# Side-chain replacements in a minibinder against a DUF4198 protein

The target was a DUF4198 domain-containing protein from Sphingomonadaceae: MPALLPLIRGAQRSKFDLLGNATSITTAQPFTVKVLYGGKGLAKTDVTLFREAGFYDGKKVAAELHTDASGKFTVTPPDAGRYLLLARYRDMAPSGAAARYYSYCVTLAFEAM

The starting design was a 63-residue minibinder: QIHIHETIFAYDDDEEEIKEIVSFSEDGNYIYILYEVLRKKGKKRKFADIYNKKTGEAIIKEL

The binder's first strand paired through backbone hydrogen bonds with the target strand running from R100 to A109, and also lay against the target's N-terminal loop. Its second strand crossed a largely hydrophobic target surface that included F50, F55, L84 and L86. All structures and binding effects here are model predictions, and experiments might show otherwise.

Each step made one replacement in the reference, the best design up to that point.

## Step 1: E15V

Valine replaced the binder's E15, a loop residue with no steady target contact. The replacement was predicted to be helpful and was carried into the reference.

V15 made no lasting contact either, but binder F9 and Y35 now rested against target C105, and binder K19 gained a backbone hydrogen bond to target R88. Any benefit was presumably indirect, perhaps through the way the loop positioned the neighbouring strands.

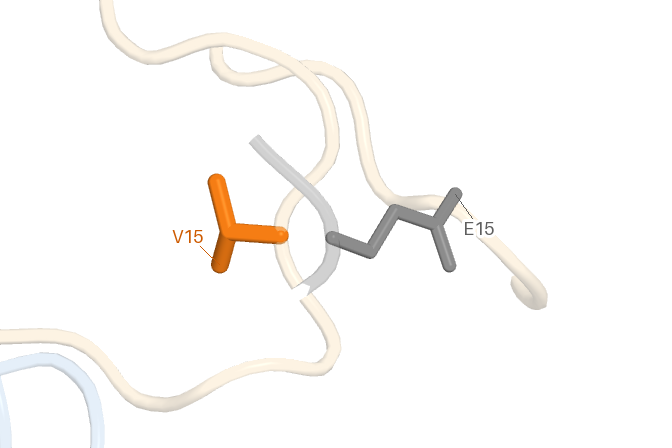
E15V, with the old side chain gray and the new one orange; target residues, blue in close-ups, are too distant to be drawn here. Each close-up shows one of several predicted models, with close polar atoms joined by dashes; the text follows the consensus of the predictions, so the two can differ.

## Step 2: D14A

The adjacent binder loop residue, D14, also lacked a steady partner on the target and was changed to alanine. This variant underperformed the reference in silico.

A14 formed a backbone hydrogen bond to target R90, which also gained a salt bridge with binder E17. However, the binder lost the bond from K19 to target R88, along with packing against target C105 and L4. The loop may have rearranged at the strands' expense.

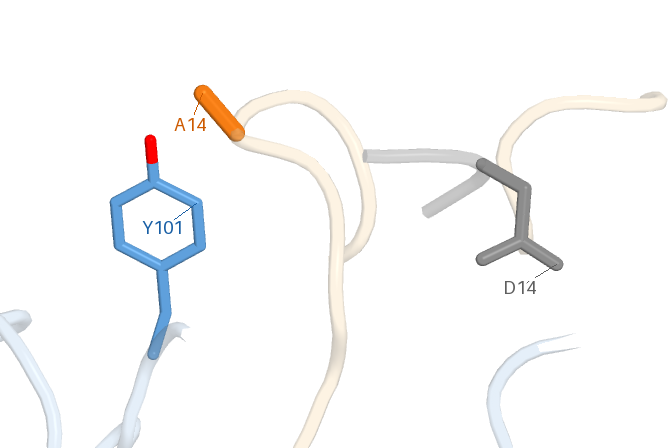
D14A near target Y101, with the old binder laid onto the new pose.

## Step 3: H3A

Binder H3, whose backbone paired with target A109 at the start of the first strand, became alanine. The result was a predicted loss.

A3 kept that pairing, so its own contacts did not explain the outcome. Elsewhere, hydrogen bonds from binder H5 to target T107 and from binder K19 to target R88 disappeared, as did the contact of binder Y35 with target C105.

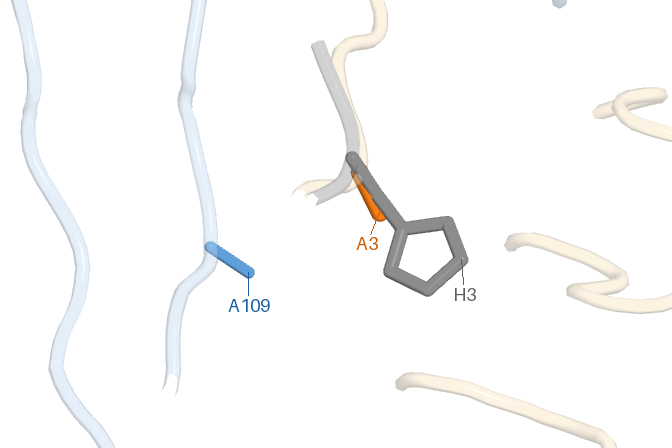
H3A beside target A109.

## Step 4: I8P

Proline replaced binder I8, a first-strand residue that nestled against the target's I8, Y102 and Y104. It was predicted to be severely damaging.

P8 reached only target Y104, and farther along the strand binder Y11 lost its backbone pairing with target R100. Proline lacks an amide hydrogen and restricts backbone angles, so it probably distorted the strand while also removing hydrophobic packing.

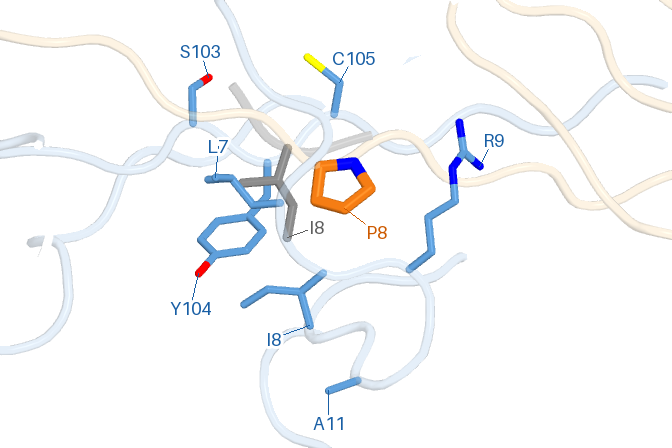
I8P among target L7, I8, R9, A11, S103, Y104 and C105.

## Step 5: E6Y

In the first strand, binder E6 hydrogen-bonded to the backbone of target Q12, R13 and S14 and to the S14 side chain, and touched target Y104. Replacing it with tyrosine brought a large predicted loss.

Y6 lay against target V106 and made none of those bonds. A carboxylate can accept hydrogen bonds from several neighbouring donors at once, an arrangement that a bulky ring with one hydroxyl probably could not reproduce.

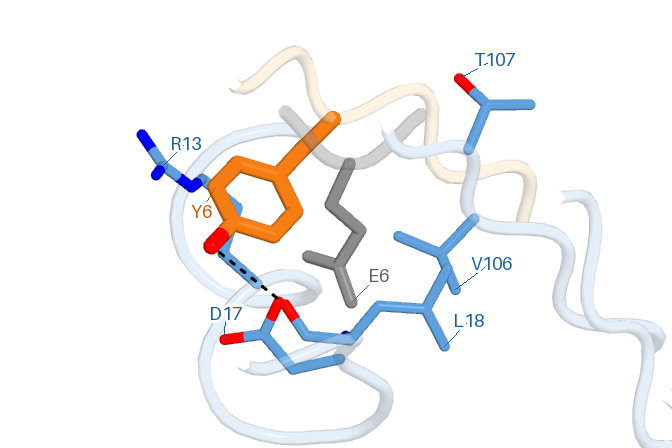
E6Y with target R13, D17, L18, V106 and T107, the old binder laid onto the new pose.

## Step 6: A58S

Serine took the place of binder A58, which sat against target R9 from the fifth strand. The change was predicted to be harmless, and the reference stayed as it was.

S58 only grazed target I8, and binder K19 no longer leaned on target R88. Alanine's packing with target R9 thus seemed dispensable, at least when the side chain stayed small.

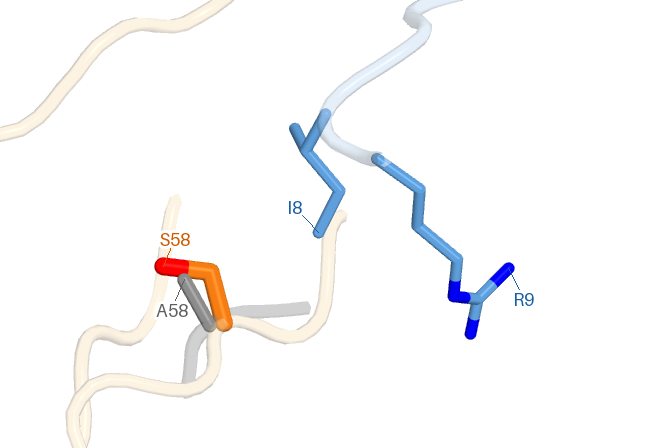
A58S beside target I8 and R9.

## Step 7: I4M

Binder I4, touching target F16 and L108 from the first strand, became methionine. This was predicted to be tolerated but offered no gain and was not kept.

M4 retained both partners and added target K15 and V106, while binder K19 lost its packing with target R88 and C105. The site appeared to have room for a longer hydrophobic chain, with gains and losses perhaps cancelling.

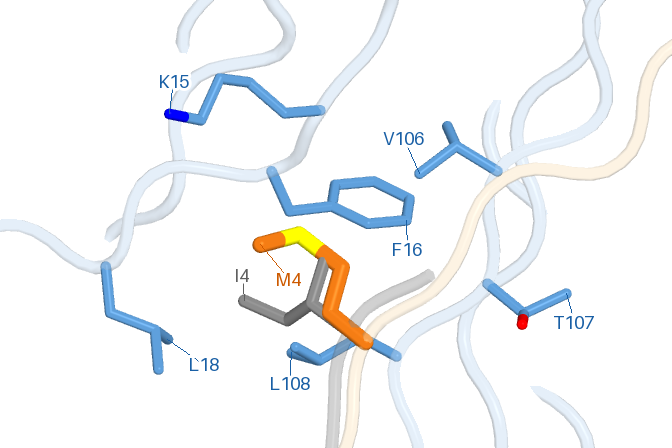
I4M among target K15, F16, L18, V106, T107 and L108.

## Step 8: T7S

The backbone of binder T7 paired with target C105 midway along the first strand. Serine at this position was predicted to be harmful.

The pairing survived, but binder I2, I4 and F9 lost contact with target L18, F16 and C105, respectively. Threonine's β-branched side chain favors an extended backbone, so removing its methyl group may have loosened the strand.

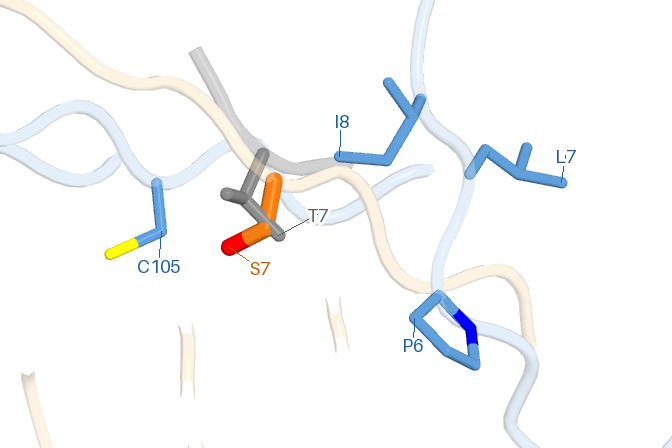
T7S with target P6, L7, I8 and C105.

## Step 9: Y35S

Binder Y35, which reached target C105 from the third strand, was shortened to serine. The variant performed about as well as the reference in silico and was not adopted.

S35 had no steady target contact. The first strand shed some packing but gained a backbone bond between binder I8 and target I8, plus contacts with target R13 and V106. These may have compensated for the missing ring.

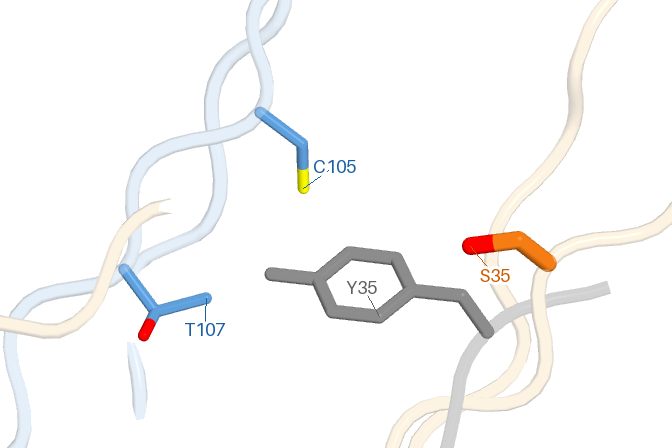
Y35S near target C105 and T107.

## Step 10: A58V

Binder A58, still resting against target R9, was next replaced with valine. A predicted loss followed.

V58 held no consistent contact, and binder F9 and Y35 both parted from target C105. Serine had given up the packing with target R9 without penalty, so valine's branched bulk was the likelier cause.

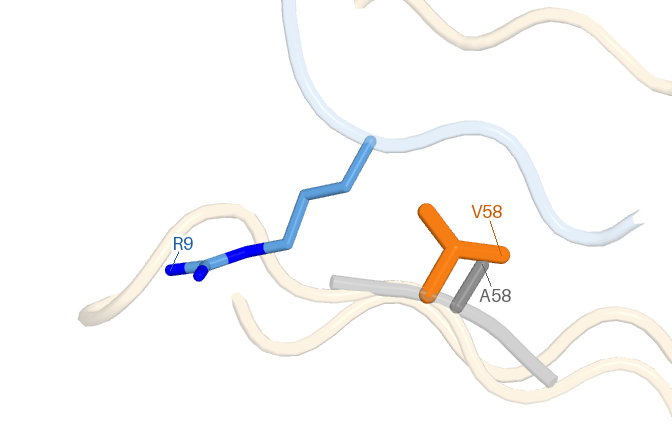
A58V beside target R9.

## Step 11: F9M

Methionine replaced binder F9, a first-strand residue that touched target L4, P6 and C105 and paired with the backbone of target S103. The replacement was predicted to be damaging.

M9 kept the pairing but packed only with target P6, and binder A10 lost its backbone bond to target L5. The broad, rigid ring probably bridged the target's loop and strand better than a flexible chain could.

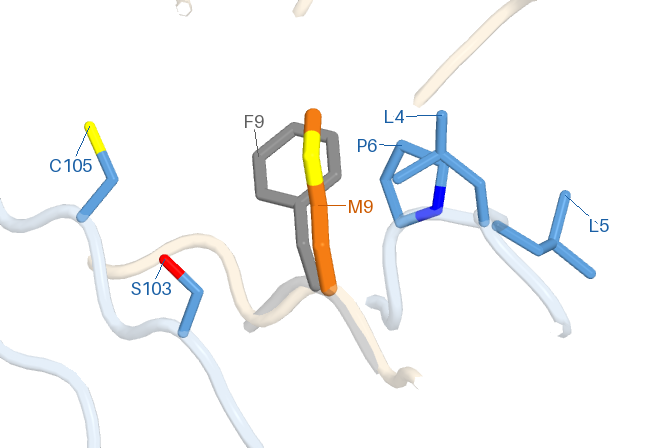
F9M among target L4, L5, P6, S103 and C105.

## Step 12: E6I

Binder E6, with its hydrogen bonds to target Q12, R13 and S14, was changed to isoleucine. The variant underperformed the reference in silico.

I6 formed a backbone bond with target G10 and lay against target R13, S14 and V106, but glutamate's polar network was gone. As with tyrosine, new packing apparently could not repay that loss. The milder penalty may have reflected isoleucine's smaller size.

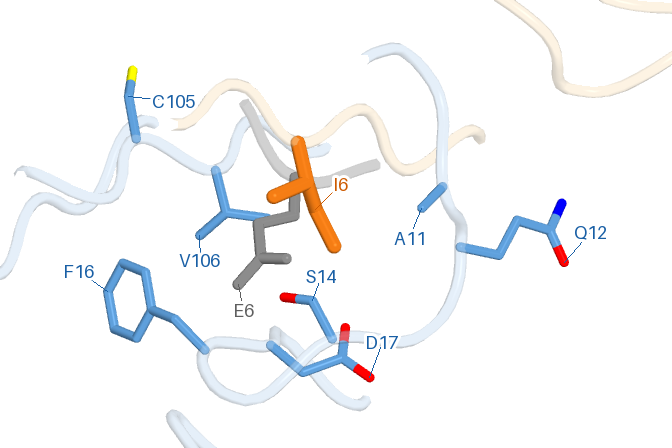
E6I with target A11, Q12, S14, F16, D17, C105 and V106.

## Step 13: F24M

On the second strand, binder F24 sat among target E52, F55, R82, Y83 and L84. Exchanging it for methionine was predicted to be very harmful.

M24 kept all these neighbours except target E52, while binder I33 and Y35 lost contact with target T107 and C105, respectively. Methionine likely filled the pocket less fully, and it offered no ring to meet the target's aromatic residues.

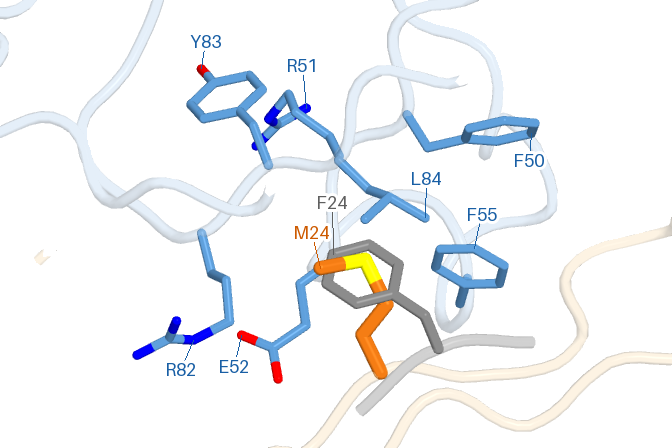
F24M among target F50, R51, E52, F55, R82, Y83 and L84.

## Step 14: Q1M

The binder's N-terminal Q1, which only brushed target A109, F110 and E111, became methionine. There was neither a predicted gain nor a loss, and the reference stood.

M1 skimmed the same residues, suggesting that this terminal side chain contributed little. Binder K19 lost its contacts with target R88 and C105 without evident cost.

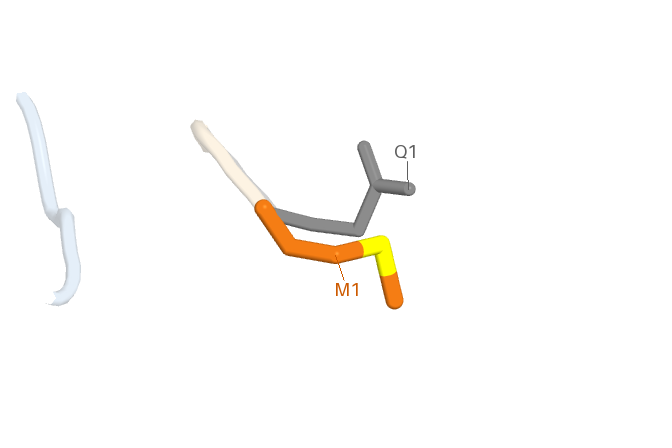
Q1M, with no target residue close enough to be drawn.

## Step 15: E20P

Proline replaced binder E20, a second-strand residue with no steady target contact in the reference. This was predicted to be advantageous, and the variant became the new reference.

P20 settled against target L86 and R88. Binder V22 reached target F50, binder D12 met target A99, and binder I8 paired with the backbone of target I8, although some first-strand packing was lost. The proline ring probably offered a compact nonpolar surface and fixed a backbone shape that suited this site.

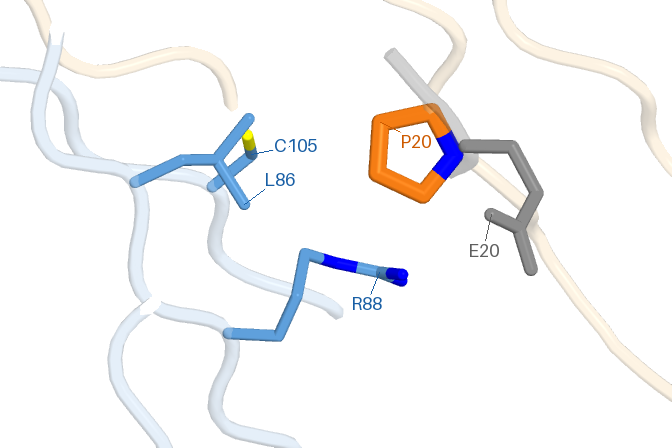
E20P with target L86, R88 and C105.

## Step 16: H3A

Alanine again replaced binder H3, still paired with target A109, now in the reference carrying P20. This time it was predicted to be tolerated, though with no gain, and histidine was retained.

A3 preserved the pairing. The binder gained packing with target P6, L7 and G10, but lost a contact with target I25 and backbone bonds to target I8 and R9. The contrast with step 3 suggested that histidine's value depended on the rest of the binder.

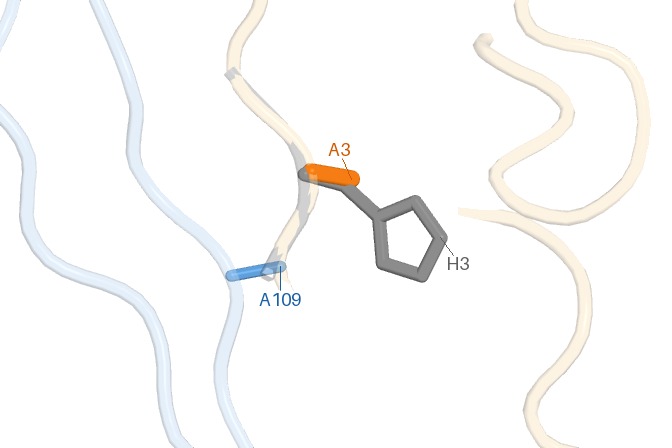
H3A next to target A109.

## The final design

The best design carried E15V and E20P: QIHIHETIFAYDDDVEEIKPIVSFSEDGNYIYILYEVLRKKGKKRKFADIYNKKTGEAIIKEL

It far outperformed the starting design in silico, and its interface was predicted with confidence.

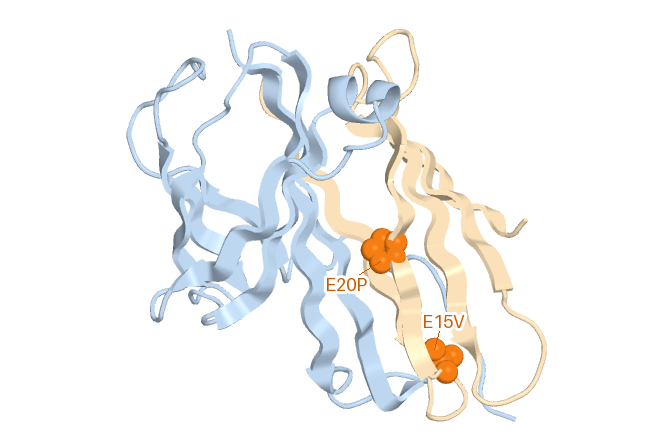
The final complex, with the target pale blue, the binder pale orange and the side chains changed by E15V and E20P as orange spheres.

## What this target wants from a binder

The predictions favored an extended binder strand paired with target R100 to A109. Along it, they preferred glutamate at binder position 6 to hydrogen-bond with target Q12 to S14, threonine over serine at 7, isoleucine over proline at 8, and phenylalanine over methionine at 9. On the second strand, they favored phenylalanine at 24 beside target F55 and Y83, and proline at 20 against target L86 and R88. In the binder's connecting loop, aspartate at 14 and valine at 15 were preferred, probably for indirect reasons.

Binder positions 1, 4 and 35 accepted the replacements tried, position 58 accepted serine but not valine, and position 3 depended on context. The predictions argued most strongly against proline at 8, tyrosine in place of the carboxylate at 6, and loss of the aromatic ring at 24.